User: The only tryptophan in RelE, an addiction module toxin from Enterobacterales, lies in a site made of helices and an exposed strand. How does this 73-residue minibinder meet it?

Target: MSDTFKATLKFKALAKKEWDSLNPSIREKFAKVLKKRAASYEALTMPANRLSLQHNCYKIKLRNDGFRLAYTVTSDDAGNVRVTVTVVAVDRRDEIYEDLNRRLAGK

Starting binder: MKKPKYSVEEVMENAEFHFEAVDEDGDPVYALAFALLKDENGKLREYFVEMKYNKKKGDYEIVYVYNLGEDLQ

In silico complex, binder last:
Amino acid sequence: MSDTFKATLKFKALAKKEWDSLNPSIREKFAKVLKKRAASYEALTMPANRLSLQHNCYKIKLRNDGFRLAYTVTSDDAGNVRVTVTVVAVDRRDEIYEDLNRRLAGK
Amino acid sequence: MKKPKYSVEEVMENAEFHFEAVDEDGDPVYALAFALLKDENGKLREYFVEMKYNKKKGDYEIVYVYNLGEDLQ
């Protein structure tokens, strides 16, 4: 038994409010994608989903539902075996990137 | 709040996958799970379960249970 990869989920405060306002069926769809991506560091950080290399930020799109979720990945160890997935934004609008840049810049 | 058919312990013991989420201070706030649980007919099914952390109890409470619909066969 050698596999030790572990992802921990975290929400920025605004993102948690956005998450809580979703219909439960939308949260389930996002959770299914998170389940698949949380299998490995590589799945979490696929370049095809990247929004920002600087912030290690990635997206989940629910194309049929018109929702997007942005998360960052931070390593808790030197080997990327323990990581934190921080949900930064959950939004319906096409302008999520403008708001996202502000959130990623810090306060 | 819906009355859960399953306990938090039962869900977590049978989860194929779960996330436990913390706030920015590292305190627990929420959890989600995909768990394999028996339905009312004794048939094993996959459920999406959401849990809220109740600070007064010091433990999670189930707030949403959804049968994903497909038999695992």

Reply: It lays a four-stranded sheet across the site, with binder Y30 hydrogen-bonding to that tryptophan, W19. All structures and binding effects here are computed, not measured.

User: Binder H18, in strand 1, has no steady target contact. Should I expect H18D to leave binding intact, or change it?

Reply: Expect a change for the worse. The mutant cannot be placed reliably. Aspartate suits strands poorly, which may be the reason.

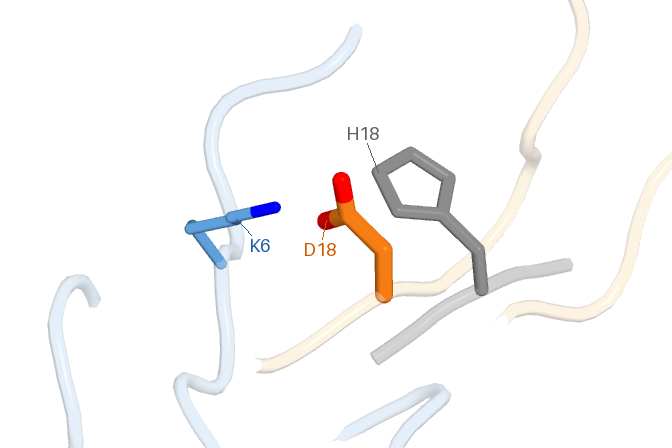
H18D near target K6, with the old side chain gray, the new orange and target residues blue. Dashes in these pictures mark polar contacts in a single prediction; the description keeps to bonds found in a majority of the models.

User: F34, in strand 2, rests on target A31, K32 and K35. How would you categorise F34T?

Reply: Strongly affinity-reducing, by prediction. No convincing bound arrangement emerges; threonine is probably too small to cover this stretch of helix.

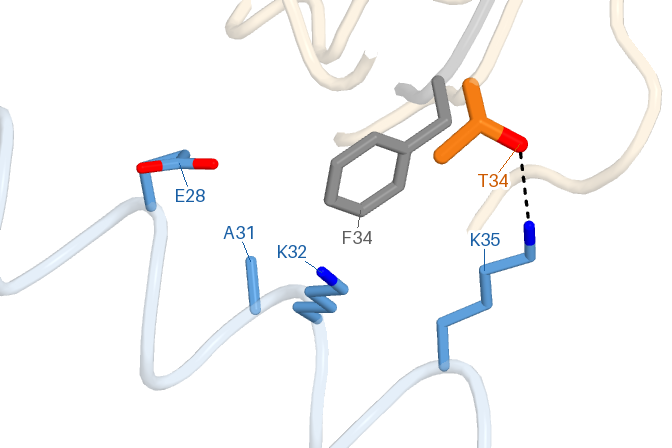
F34T with target E28, A31, K32 and K35.

User: V22, in strand 1, touches target K10 and pairs backbones with L9. How does V22I alter the interaction?

Reply: The modelled interaction is enhanced, making this the running best. I22 keeps those contacts and adds a backbone hydrogen bond to target F11. The larger, still strand-friendly side chain may help the two strands pair further.

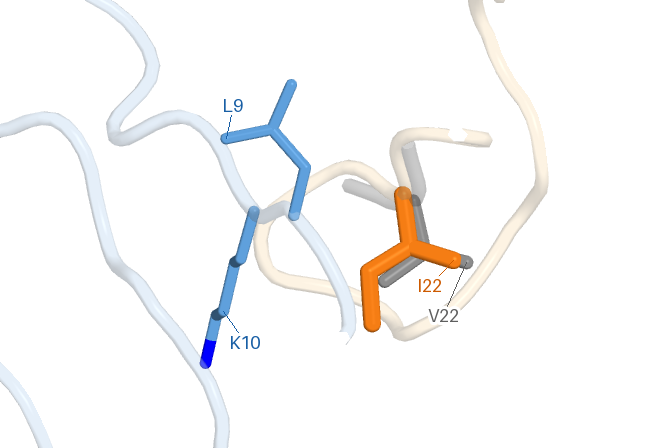
V22I with target L9 and K10.

User: L32, in strand 2, leans on target A31. Is the L32I mutant a stronger binder than the running best?

Reply: No, it is predicted to be weaker. I32 still touches target A31, so the contacts leave the loss unexplained.

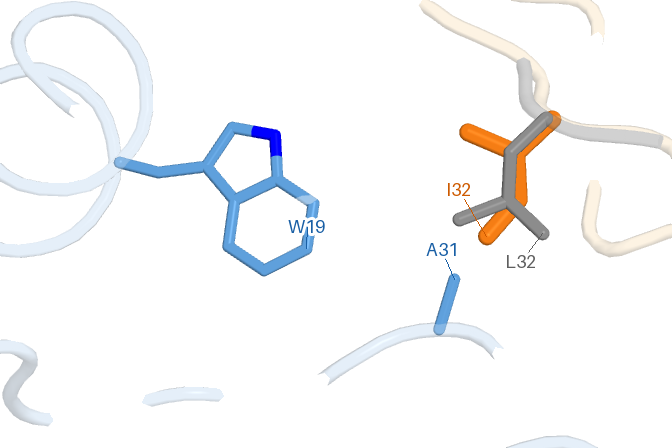
L32I with target W19 and A31.

User: A21, in strand 1, sits against target L9 and F11. Would A21V change binding?

Reply: Yes, much for the worse in the prediction. The binder finds no settled position, suggesting that valine's extra bulk does not fit beside the paired strands.

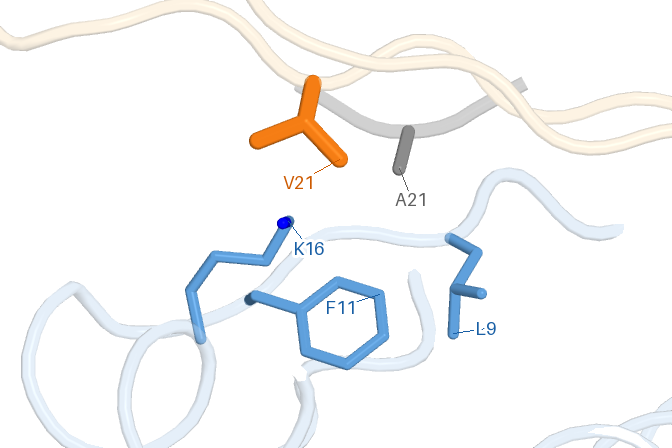
A21V with target L9, F11 and K16.

User: K43, in strand 3, makes no lasting contact with the target. Categorise K43I.

Reply: About affinity-neutral, as computed. I43 does not engage the target either, and the mutation is not kept.

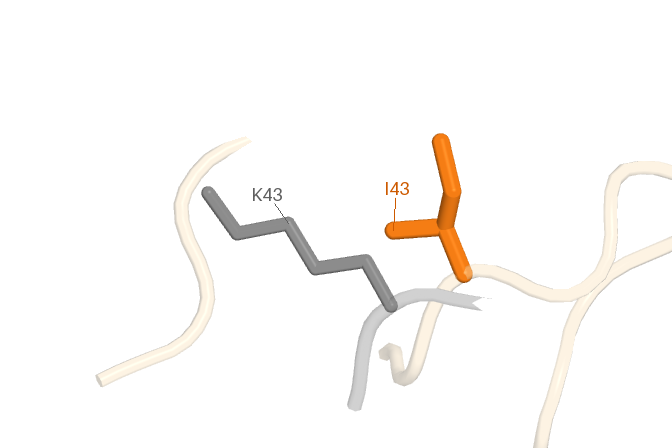
K43I, with no target residue close enough to draw.

User: L68, in a loop, touches target E28 and K32. What does L68R do to the interaction?

Reply: The predicted interaction is diminished. R68 puts a positive charge near target K32, and the two probably repel.

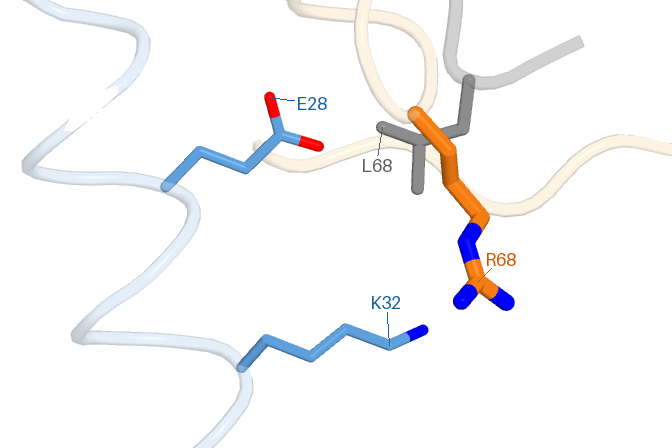
L68R with target E28 and K32.

User: E16, in strand 1, forms a salt bridge with target K35. Does E16W bind more strongly than the running best?

Reply: No, predicted binding is far weaker, with no dependable placement. Losing the charge pair, adding a bulky ring, or both could be responsible.

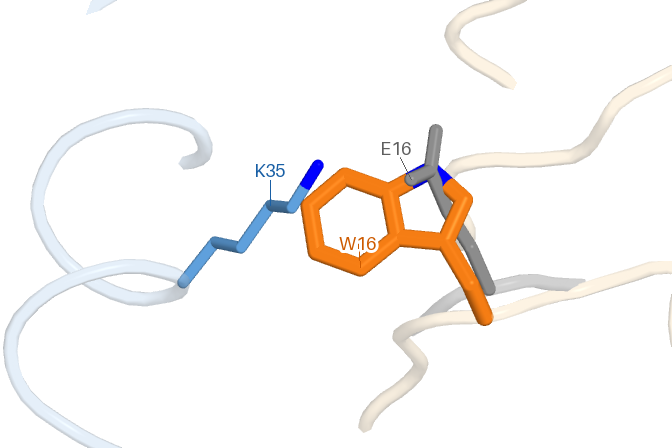
E16W laid onto the earlier design's pose, with target K35.

User: Y64, in strand 4, lies against target P24. Should Y64W leave binding intact?

Reply: Expect it to get much worse. W64 still meets target P24, but binder E24 loses its hydrogen bond to the backbone of target A13. The larger ring may shift the whole sheet.

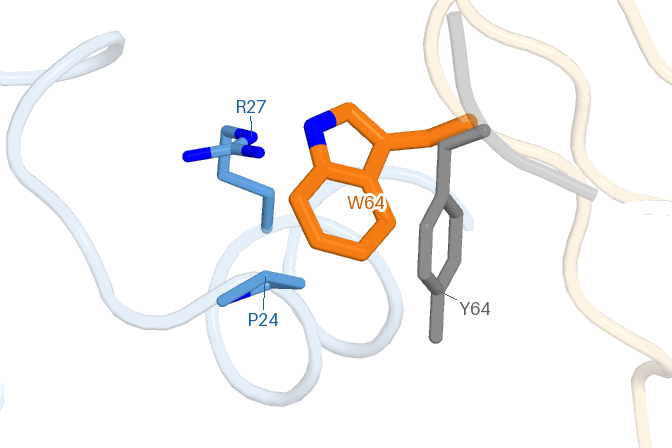
Y64W with target P24 and R27.

User: Y66, in strand 4, touches target E28 in the starting design but has no steady contact in the running best. Categorise Y66M.

Reply: Affinity-enhancing, by prediction, so it joins V22I in the running best. M66 nestles against target P24 and E28, although binder E46 loses its salt bridge to target K35. Flexible methionine may follow the helix surface better than a rigid ring.

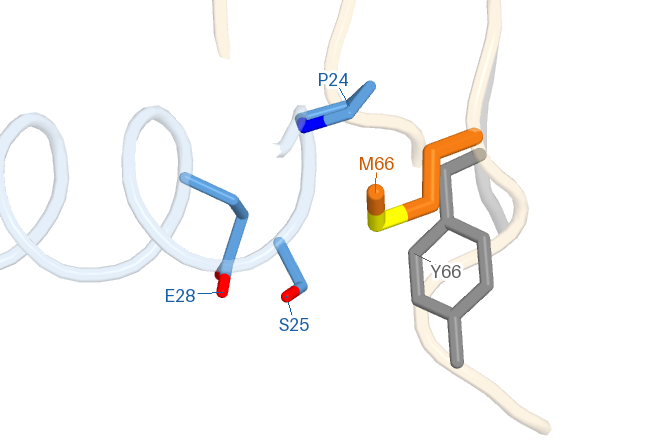
Y66M with target P24, S25 and E28.

User: Binder I22 now touches target T8 and K10, with backbone bonds to L9 and F11. How does I22Y alter the interaction?

Reply: The computed interaction is diminished. Y22 keeps all but the contact with target K10, while binder E46 regains target K35. Isoleucine's fit against K10 may matter more than that bridge.

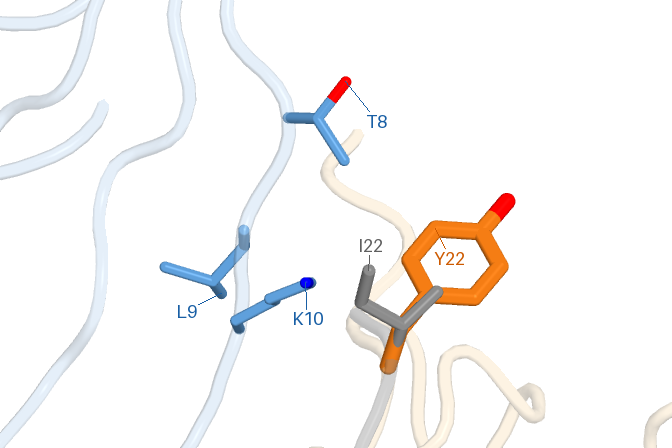
I22Y with target T8, L9 and K10.

User: Binder L32 still rests on target A31. With M66 in place, is L32I stronger than the running best?

Reply: No, it is again modelled as weaker. Contact with target A31 persists; perhaps branching nearer the backbone fits less well, though the contacts do not show it.

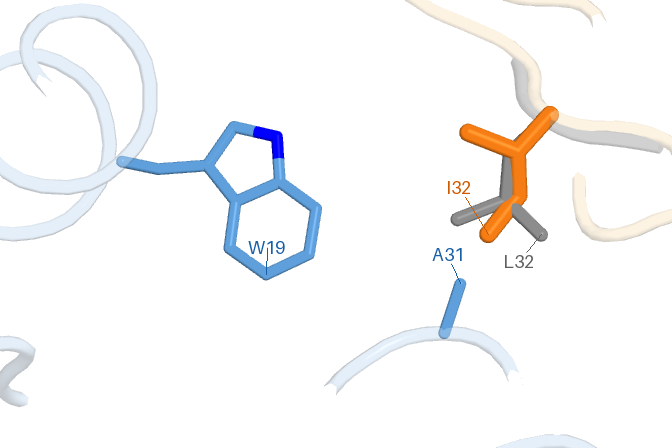
L32I beside target W19 and A31.

User: D25, in a binder loop, has no stable partner on the target. Should I expect D25N to change binding?

Reply: Yes, expect it to worsen. N25 has no partner either, so contacts give no explanation. Losing negative charge might reduce attraction to this lysine-rich site.

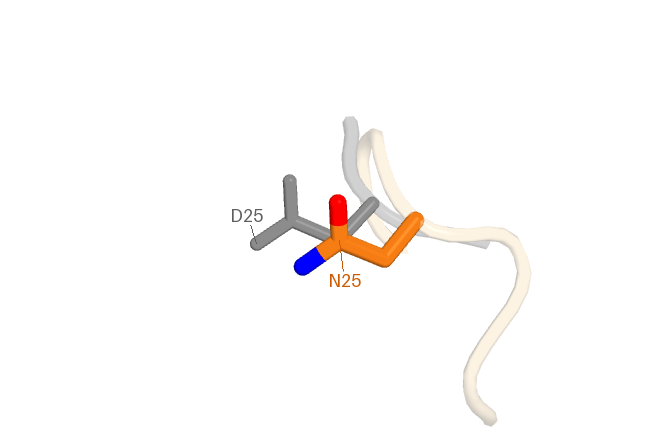
D25N, with no target residue near enough to show.

User: F17, in strand 1, covers target K35 and A38. Which category fits F17E?

Reply: Strongly affinity-reducing, as modelled. E17 retains only target K35. Binder F19 gains that lysine but leaves target A7 and T8, and binder I22 loses its bond to target F11. The ring probably helps seat the entire strand.

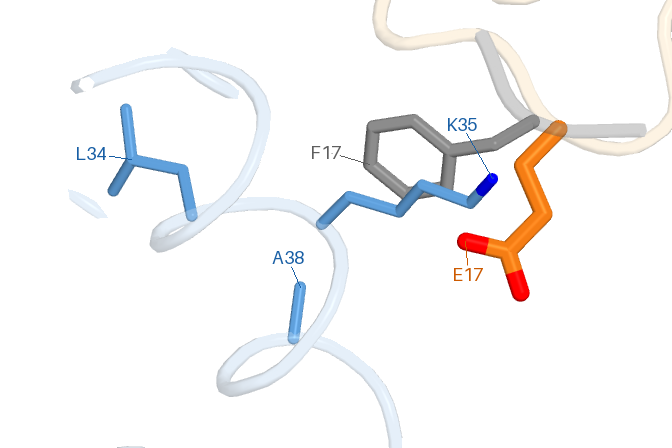
F17E with target L34, K35 and A38.

User: Binder H18 still lacks a steady target contact. How does H18D alter the interaction in the current running best?

Reply: The predicted interaction is greatly diminished. D18 makes no steady contact itself, yet binder I22 loses its bond to target F11, and binder E24 leaves target K12. This fits the idea that aspartate unsettles strand 1.

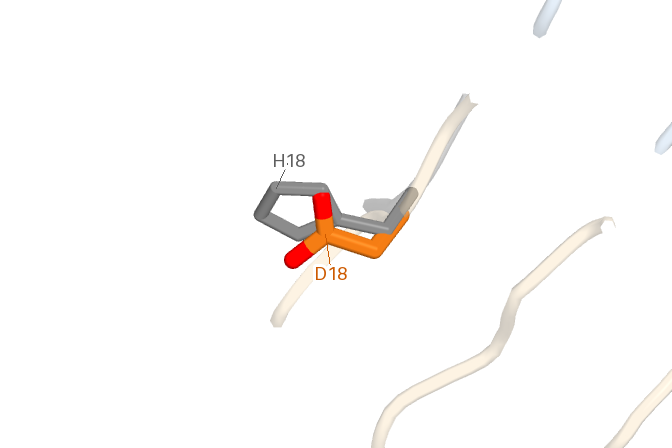
H18D, with no target residue within drawing range.

User: E50, in strand 3, lies against target R27 and forms a salt bridge with it. Is E50Q stronger than the running best?

Reply: No, far weaker by prediction. Q50 only hydrogen-bonds to target R27. Binder Y30 trades its hydrogen bond with target W19 for one with D20, while binder F19 and L32 lose target T8 and A31, respectively. The charge pair likely holds the sheet in position.

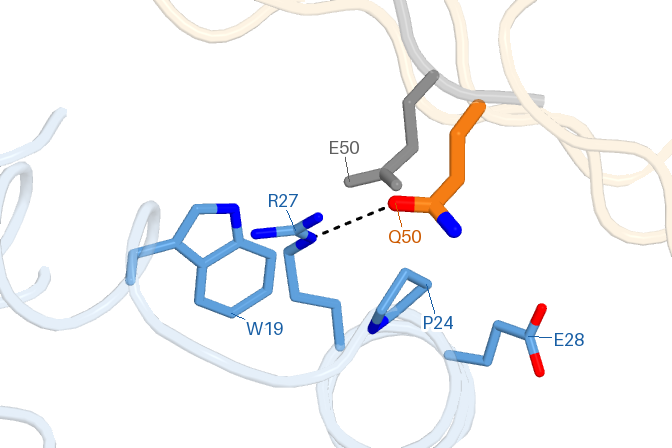
E50Q with target W19, P24, R27 and E28.

User: Binder Y64 now shares target P24 with binder M66. Would Y64W leave binding intact here, or change it?

Reply: Predicted binding changes sharply for the worse. W64 stays on target P24, but binder I22 loses its bond to target F11, and binder E24 loses target K12 and A13. Again, the added bulk seems to disturb distant contacts.

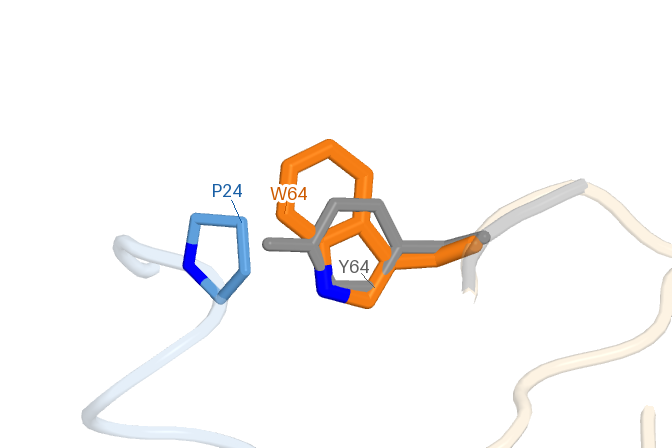
Y64W with target P24.

User: Which design comes out best overall?

Reply: V22I/Y66M, predicted to bind far better than the start, with a confidently modelled interface.

Final binder: MKKPKYSVEEVMENAEFHFEAIDEDGDPVYALAFALLKDENGKLREYFVEMKYNKKKGDYEIVYVMNLGEDLQ

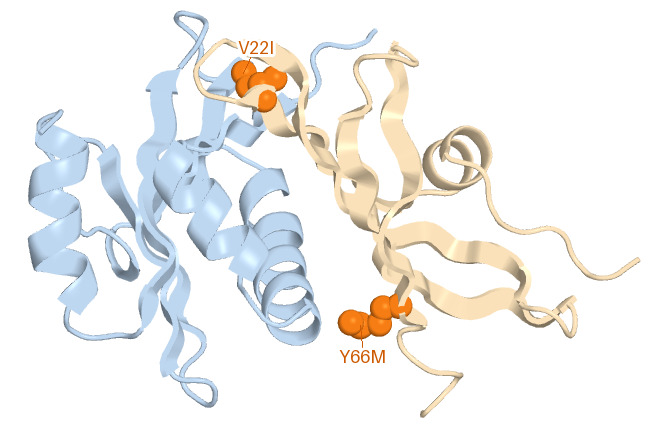
The final complex, target pale blue and binder pale orange, with side chains that differ from the start as orange spheres.

User: What does this target want from a binder?

Reply: The predictions favor a binder strand that pairs with the backbone of target L9 and F11, here through E20 and I22. That strand does best with isoleucine at 22, a small alanine at 21 and a ring at 17, beside the packing supplied by F19.

Across the helices, they favor binder Y30 at target W19, leucine at 32, and broad aromatic cover from F34 and F48 around target A31. They also favor a negative charge at binder 50 facing target R27, with tyrosine at 64 and flexible methionine at 66 sharing target P24.

They argue against extra bulk at binder 21 or 64, tryptophan at 16, isoleucine at 32, a small residue at 34, acids at 17 or 18, and a positive charge near target K32. Binder H18 and D25 also appear worth keeping, even without steady target contacts.